Q: How does an antibody grip a surface where greasy side chains, charged ones and exposed backbone lie side by side? That is the problem at this site on a bacterial phosphotyrosine protein phosphatase I domain-containing protein.

The target sequence is: MSKLLFICSRNKWRSLTAETVLNGVDGHEVRSAGTEPQARVRVTEGHIGWADVIFVMEKKHLRRMQEKFPHALSEKRVICLYIPDEYEYMNADLIQLLQAAVIEYMR

The starting antibody Fv, numbered sequentially along each chain, is: VH: QVQLVQSGAEVKKPGASVKVSCKAFGYTGTYSPIHWVRQAPGQGLEWVGWILPIIGKTNYAQKFQGRVTMTRDTSISTAYMELSRLRSDDTAVYYCARERIVYNVIGIWGQGTMVTVSS VL: DIQMTQSPSSVSASVGDRVTIACRASESIYNNLNWYQQRPGKAPQLLIYAANYLESGVPSRFSGSGSGTDFTLTINSLQPEDFATYYCQQNYENPSTFGGGTKLEIK

The predicted pose of the binder on its target:
């Protein structure tokens, strides 16, 4: 069982899809947030402290996280999935990518 | 164990193109990029770009924009780098390399492919 | 682009010596700094990632330190097999960039 945090820019599509589809699966607790001011849920130090593993969709999300929270991230496992901003919420291909990614990285 | 095996050495004339292959053996997850890095004789390492195999997305160093094309064939676990309009300063060993699953860090390298460009 | 400056470009040392190699980034890269060893005629091999994490199978005489812009690789009790060229590399942003290399020679 792991606490997984998924991050994208606005937390409307990619990271929210991850939360919706993966939360409660295989005993994982899943939350999501965004890096940008307009995000549905903006990432906080509380999210970072809660997470065992943080997944970001793109390198720019990691850079924004490190700029905002350099101390909170210093010992966190952060993984970039390289999932581009080309998927709408609950897109079937996105769901498959996210499910396979968790299986691969959480082995 | 993942192993990357590259195609053999190439000798080309200026103006030609070269296509180097990189075949993955063993566990071959599809979510980490395959990078291409070159090293001219006696010189350091220079990043050329990467391809993300799962979706085919690429990212190239600006120096190579317009001359390099990276592709993959996931059915045979192989990535390719094609460099066109070759010139003598493209002479180098070209490495493919893969990020480790645990971190987004290059941790698995092919053996390198020597490309020699001479008249 | 982020420039990575290594120093020295070469160093001569004896078996048993302690050797340090410096790497400086042109702007903060936080802990996104990796070290590679390249023996003559061979591909580079990962030694250290995220500034100070030792790759599996790498001897404990190797260590990394630093964050932000200033990083060091230390080899305690130099062995004959450590005779190689060492590169730092940032993976904070694209294009990923390498330091110019440090050639370690045995006296």
């Amino acid at each position: 069982m792991s606490k997984l945090l998924f991050i994208c820019s606005r937390n409307k599509w990619r990271s929210l899809t991850a939360e919706t589809v993966l939360n409660g699966v295989d005993g994982h607790e899943v939350r999501s947030a965004g890096t940008e001011p307009q995000a549905r849920v903006r990432v906080t130090e509380g999210h970072i402290g809660w997470a065992d593993v943080i997944f970001v969709m793109e390198k720019k999300h990691l850079r924004r996280m490190q700029e905002k929270f350099p101390h909170a991230l210093s010992e966190k496992r952060v993984i970039c999935l390289y999932i581009p901003d080309e998927y709408e919420y609950m897109n079937a291909d996105l769901i498959q990518l996210l499910q396979a990614a968790v299986i691969e990285y959480m082995r | 164990q993942v192993q990357l095996v590259q195609s053999g050495a190439e000798v080309k004339k200026p103006g030609a193109s070269v296509k180097v292959s990189c075949k993955a053996f063993g566990y071959t997850g599809t979510y980490s990029p395959i990078h291409w890095v070159r090293q001219a004789p006696g010189q350091g390492l220079e990043w050329v770009g990467w391809i993300l195999p799962i979706i085919g997305k690429t990212n190239y160093a600006q120096k190579f924009q317009g001359r390099v094309t990276m592709t993959r064939d996931t059915s045979i676990s192989t990535a390719y780098m094609e460099l066109s309009r070759l010139r003598s300063d493209d002479t180098a060993v070209y490495y493919c390399a893969r990020e480790r699953i645990v971190y987004n860090v290059i941790g698995i390298w092919g053996q390198g492919t020597m490309v020699t460009v001479s008249s | 682009d982020i420039q990575m400056t290594q120093s020295p470009s070469s160093v001569s040392a004896s078996v048993g010596d302690r050797v340090t190699i410096a790497c400086r980034a042109s702007e903060s890269i936080y802990n996104n700094l990796n070290w590679y060893q390249q023996r003559p005629g061979k591909a580079p091999q990962l030694l250290i990632y995220a500034a100070n994490y030792l790759e599996s199978g790498v001897p404990s005489r190797f260590s990394g330190s630093g964050s932000g812009t200033d990083f060091t690789l230390t080899i305690n009790s130099l062995q004959p097999e450590d005779f190689a060229t060492y590169y730092c590399q940032q993976n904070y942003e694209n294009p990923s960039t390498f330091g110019g290399g440090t050639k370690l020679e045995i006296k």

A: Every structure and outcome here is a computed prediction, with nothing measured experimentally. At the start, the heavy chain covers target C80, Y82 and P84 and the helix running from L97 to Y105. The light chain meets the helix bearing target K59, R63 and Q66. Each trial is compared with the parent, the best design so far.

Q: What comes of swapping heavy K to F at position 57 and heavy N to R at position 104?

A: The pair scores far below the parent. In CDR-H2, heavy K57 rests on target P84, while heavy N104 in CDR-H3 hydrogen-bonds to the backbone of target C80 and touches Y82. The variant has no reliable pose, so its contacts are unknown. Arginine may be too long for that spot, but either swap could be responsible.

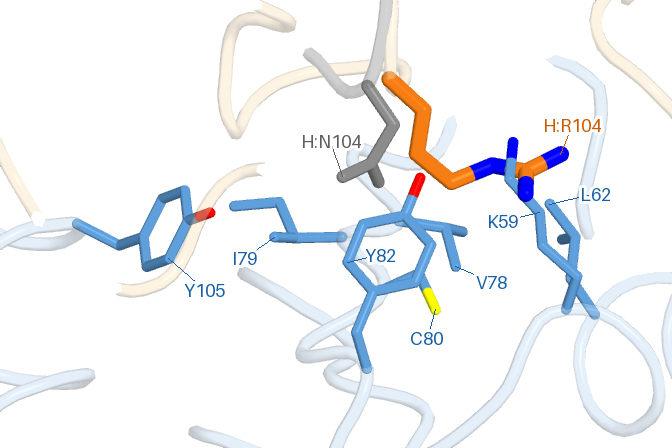
Heavy N to R at position 104, overlaid on the parent's pose, with the old side chain gray, the new one orange and target residues including C80 and Y82 blue. These views use one predicted model apiece and draw its polar contacts as dashes; the description keeps to bonds found in a majority of the models.

Q: And light Y to P at position 30?

A: The predicted effect is negative. This CDR-L1 tyrosine lies against target Q66, E67 and P70, whereas proline keeps no lasting contact. Losing the ring's broad surface probably explains the cost.

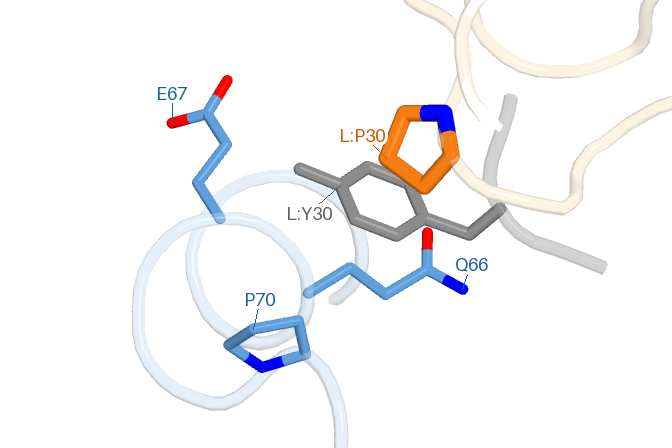
Light Y to P at position 30, with target Q66, E67 and P70.

Q: How about heavy Y to L at position 31 with heavy E to S at position 99?

A: That comes out far behind in the prediction. Heavy Y31 in CDR-H1 covers target L97, A100, A101 and E104, and heavy E99 in CDR-H3 hydrogen-bonds to target Y82. Smaller side chains might fall short of these partners, though the variant cannot be placed with confidence.

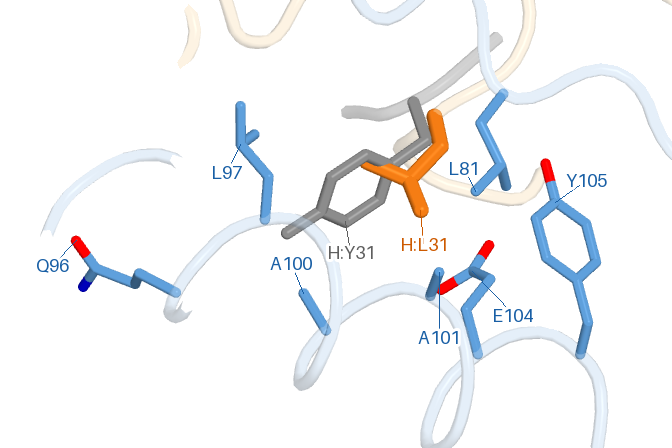
Heavy Y to L at position 31, with target L97, A100, A101 and E104.

Q: What about heavy Y to L at position 27 and heavy N to D at position 104?

A: Together they are predicted to be very harmful. In the parent, heavy Y27 of CDR-H1 leans on target E104. Aspartate resembles heavy N104 in shape but lacks its hydrogen-bond donor, which may matter beside the target C80 backbone. With two swaps and no trustworthy pose, that remains an inference.

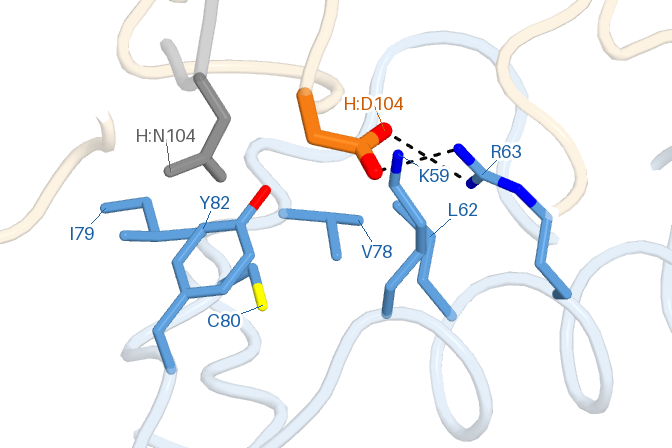
Heavy N to D at position 104, with target I79, C80 and Y82.

Q: Suppose the swaps are heavy P to A at position 33 and heavy N to G at position 104?

A: The modelled interaction gets much weaker. Heavy P33 in CDR-H1 normally sits against target Y82. Alanine offers less surface, and glycine has no side chain to reach target C80. Both could also loosen their loops, but no dependable pose emerges to show it.

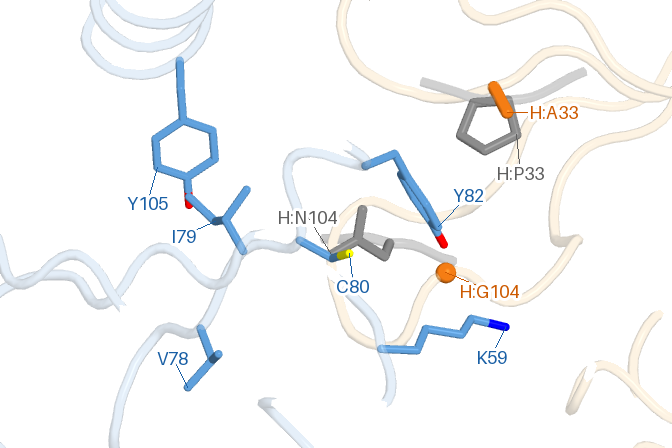
Heavy N to G at position 104 and P to A at position 33, with target C80 and Y82.

Q: How do heavy I to L at position 101 and heavy N to H at position 104 fare?

A: They score far below the parent. In CDR-H3, leucine keeps isoleucine's contact with target Y105 but loses E104. Histidine retains the bond to the target C80 backbone and touches I79 instead of Y82. Light Y92 gains a backbone bond to target R63, while light N31 loses its bond to target Q66 and light Y30 leaves target P70. Keeping the C80 bond is apparently not enough when the surrounding fit shifts.

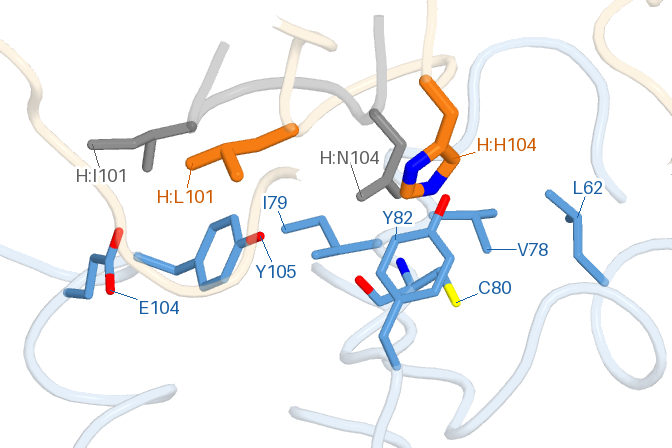
Heavy N to H at position 104 and I to L at position 101, with target I79, C80, E104 and Y105.

Q: What does heavy Y to K at position 31 do alone?

A: Its predicted effect is strongly negative. Lysine still reaches target A100 and E104 but gives up L97 and A101, and forms no salt bridge in return. This largely nonpolar helix face seems to suit a ring better than a flexible, charged chain.

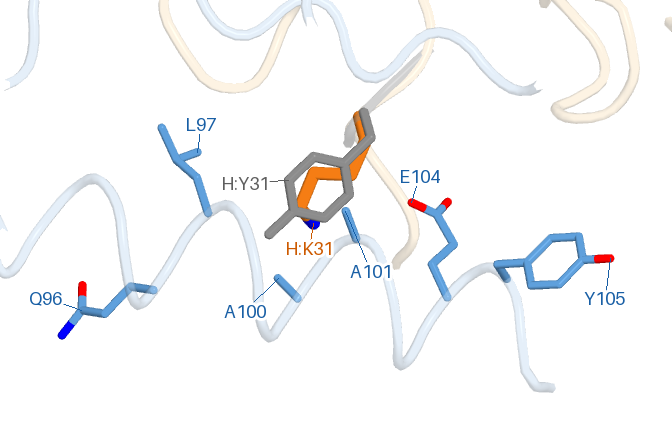
Heavy Y to K at position 31, with target L97, A100, A101 and E104.

Q: And heavy Y to A at position 31 with heavy E to F at position 99?

A: This trial lands far behind in the prediction. Alanine touches target A101 and bonds through its backbone to E104 and Y105, but no longer covers L97 or A100. Phenylalanine finds no stable partner, so the bond to target Y82 goes. Heavy Y27 gains a bond to target E104, while heavy I101 loses target Y105. The new bonds seem a poor trade for what is lost.

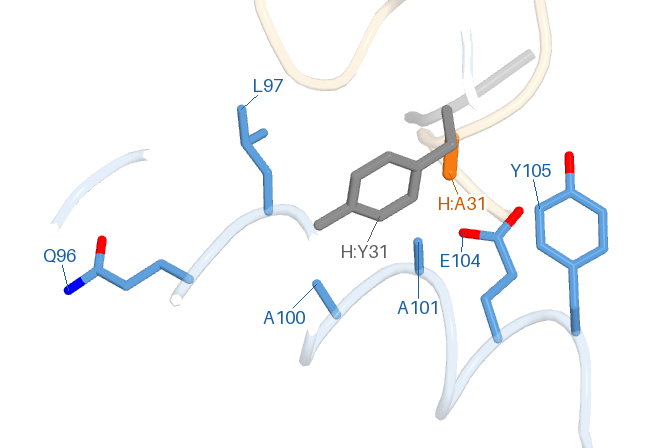
Heavy Y to A at position 31, with target L97, A101, E104 and Y105.

Q: What follows from heavy K to L at position 57 and heavy N to P at position 104?

A: The combination is predicted to be very harmful. Its pose is too uncertain to say whether leucine keeps lysine's contact with target P84. Proline cannot donate a hydrogen bond to target C80 and may bend the loop. Every replacement of heavy N104 so far scores poorly, though always alongside another swap.

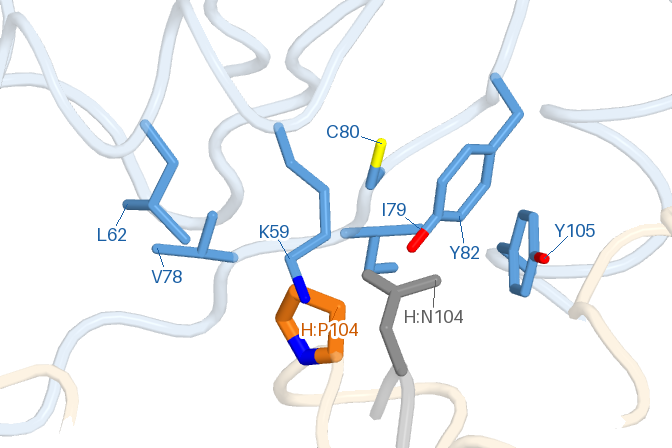
Heavy N to P at position 104, with target I79, C80 and Y82.

Q: What about light N to D at position 94?

A: The modelled interaction gets stronger, and this becomes the parent. The CDR-L3 asparagine has no regular partner, but aspartate forms a salt bridge with target K59. Adding a complementary charge at nearly the same size is the likely benefit. Heavy Y31 also picks up target L81 and I83.

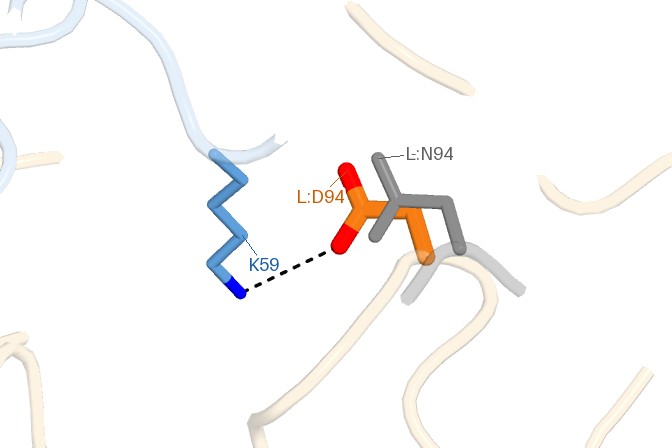
Light N to D at position 94, with target K59.

Q: How about light Y to W at position 92 with light D to P at position 94?

A: They score far below the parent, so light D94 stays. Tryptophan lies against target R63 as tyrosine does, but proline gives up the bridge to target K59. A new bridge from heavy K57 to target E86 does not compensate. The lost charge is a plausible cause, as is a distorted CDR-L3.

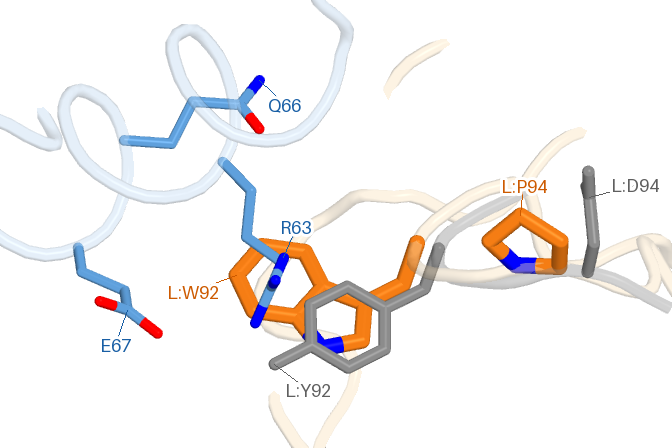
Light Y to W at position 92 and D to P at position 94, with the old binder overlaid on the new pose beside target R63, Q66 and E67.

Q: And heavy I to M at position 101 with light E to L at position 93?

A: These come out ahead in the prediction, and both carry forward. In the parent, isoleucine only grazes target I79 and Y105, whereas methionine settles against I79, A101, E104 and Y105, perhaps because it is longer and more flexible. Leucine gives up a salt bridge to target R63 but stays against it. Light Y92 gains target L62, while heavy Y31 loses a backbone bond to target E104 and heavy L52 leaves target Y82. Neither swap can be credited alone.

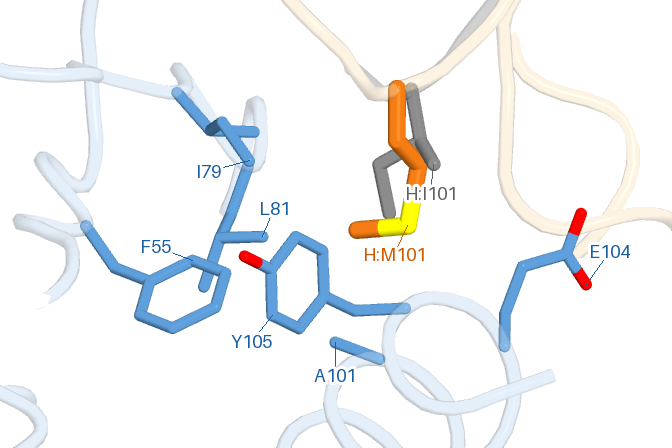
Heavy I to M at position 101, with target I79, A101, E104 and Y105.

Q: What happens with heavy P to L at position 33 and light Y to A at position 92?

A: The predicted effect is positive, and both join the parent. Leucine keeps proline's contact with target Y82. Alanine only brushes target K59 and R63, where tyrosine presses on L62 and R63. Elsewhere, target E104 gains a hydrogen bond from heavy S32 and a salt bridge from heavy R98, and heavy V102 meets target I79. Heavy I55 and K57 leave target P84, and heavy E99 stops resting on target Y82. The gain may come from this wider resettling.

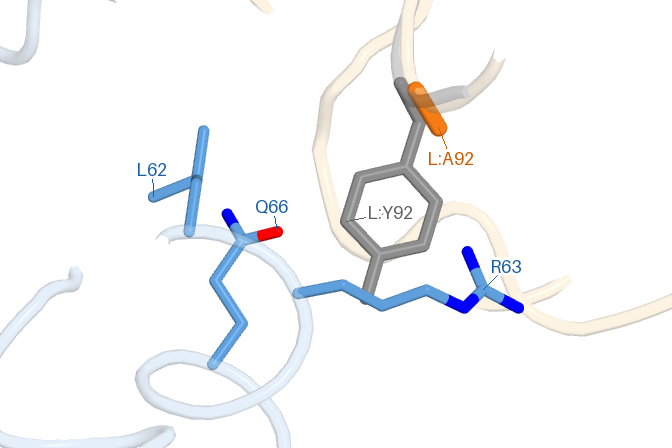
Light Y to A at position 92, with target L62, R63 and Q66.

Q: What of heavy R to Y at position 98 and light Y to K at position 53?

A: They score about level with the parent, which is kept. Tyrosine in CDR-H3 merely skims target E104, losing the salt bridge, and heavy S32 loses its bond there too. Lysine in CDR-L2 turns a faint contact with target E75 into a salt bridge. The changes may offset each other.

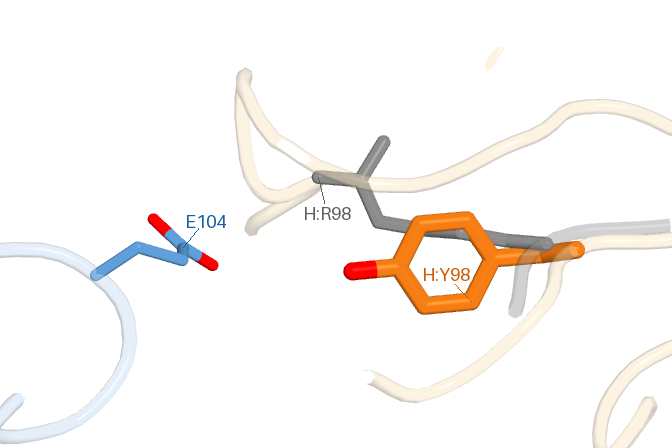
Heavy R to Y at position 98, with target E104.

Q: How does heavy Y to L at position 27 do by itself?

A: It is predicted to be harmless, with no gain, and is not kept. Tyrosine hydrogen-bonds to target E104 and touches R107, while leucine holds neither. New backbone bonds from heavy T30 and Y31 to target E104 may compensate. This points to the aspartate at heavy position 104 as the trouble in the earlier pairing, although the parent differs.

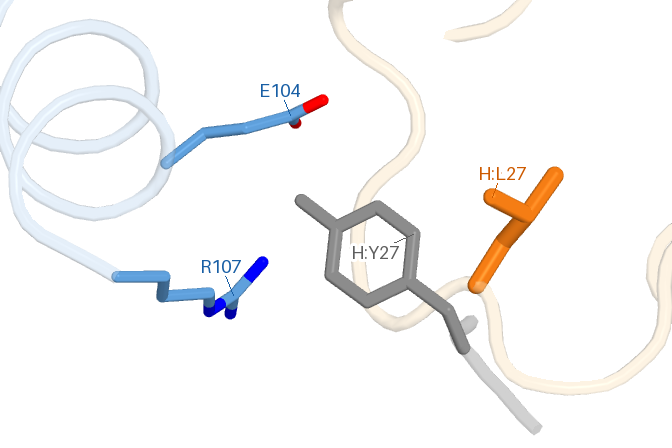
Heavy Y to L at position 27, with target E104 and R107.

Q: And heavy Y to K at position 27?

A: The modelled interaction is essentially unchanged, and the parent stays. Lysine also lets go of target E104 and R107, this time with nothing gained elsewhere. The tyrosine's contacts therefore look dispensable.

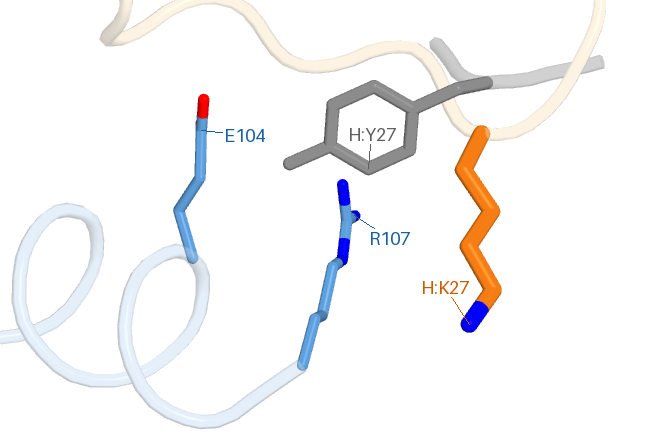
Heavy Y to K at position 27, with target E104 and R107.

Q: What about heavy M to I at position 101 and light L to E at position 93?

A: Restoring these starting residues comes out behind in the prediction. Isoleucine touches target L81, A101, E104 and Y105 but misses I79, while glutamate regains its bridge to target R63. Heavy V102 also loses target I79, and heavy Y103 loses target K76. The fit of CDR-H3 may matter more than that bridge, though the swaps again come together.

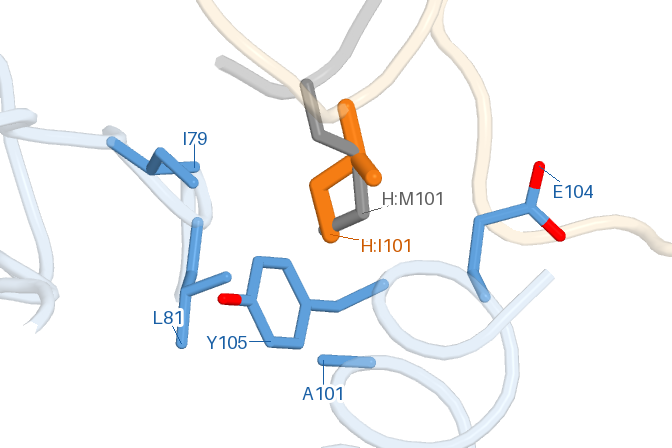
Heavy M to I at position 101, with target I79, L81 and Y105.

Q: How do heavy Y to L at position 103 and light L to I at position 93 turn out?

A: The modelled interaction gets weaker. The CDR-H3 tyrosine lies along target K76 and R77, bonds to the K76 backbone and pairs backbone to backbone with V78. Leucine hardly reaches R77. Heavy S32 and R98 lose target E104 and heavy M101 loses target I79, although heavy Y31 gains target Y105 and heavy V102 bonds to target R77. Light I93 still touches target R63, so the missing tyrosine is the likelier cause.

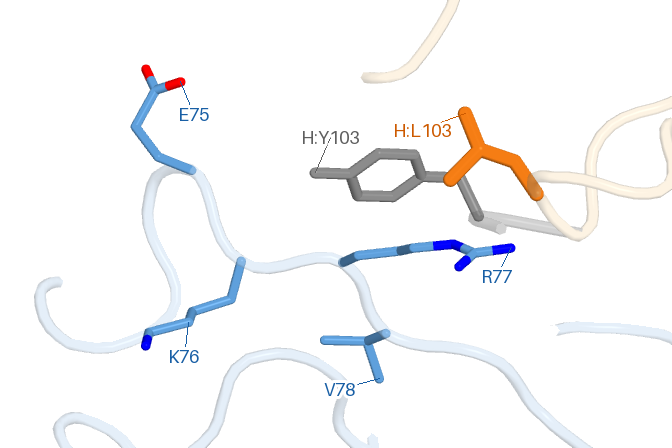
Heavy Y to L at position 103, with target K76, R77 and V78.

Q: Which design is best overall?

A: It combines heavy P to L at position 33 and I to M at position 101 with light Y to A at position 92, E to L at position 93 and N to D at position 94. It scores far above the start, and its predicted interface is confident.

Its sequence is: VH: QVQLVQSGAEVKKPGASVKVSCKAFGYTGTYSLIHWVRQAPGQGLEWVGWILPIIGKTNYAQKFQGRVTMTRDTSISTAYMELSRLRSDDTAVYYCARERMVYNVIGIWGQGTMVTVSS VL: DIQMTQSPSSVSASVGDRVTIACRASESIYNNLNWYQQRPGKAPQLLIYAANYLESGVPSRFSGSGSGTDFTLTINSLQPEDFATYYCQQNALDPSTFGGGTKLEIK

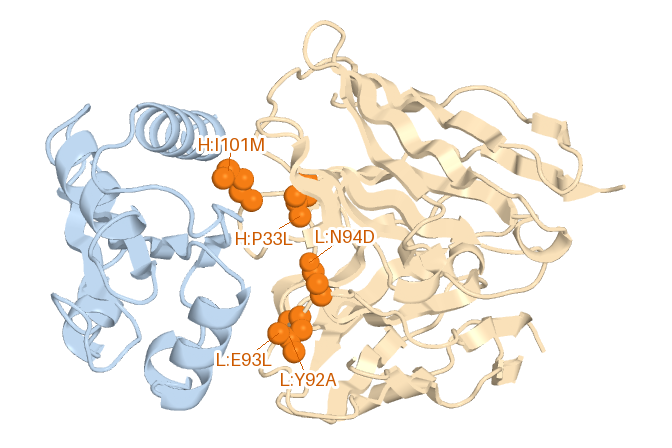
The whole final complex, with the target pale blue, the binder pale orange and side chains that differ from the start as orange spheres.

Q: So what does this target want from a binder?

A: The predictions favor tyrosine at heavy position 31, over the target helix around L97 and A101, and at light position 30, against target Q66 and E67. They also favor aspartate at light position 94, opposite target K59. Single swaps support each of these.

Paired swaps suggest that CDR-H3 should follow the target from K76 to C80, with flexible, nonpolar M101, aromatic Y103 and the small amide of N104. Heavy L33 with a small light A92 is favored as a pair, as is light L93 with heavy M101. Heavy position 27 tolerates both leucine and lysine.

The predictions argue against stripping the rings from heavy Y31, heavy Y103 or light Y30, removing the charge of light D94, or replacing heavy N104.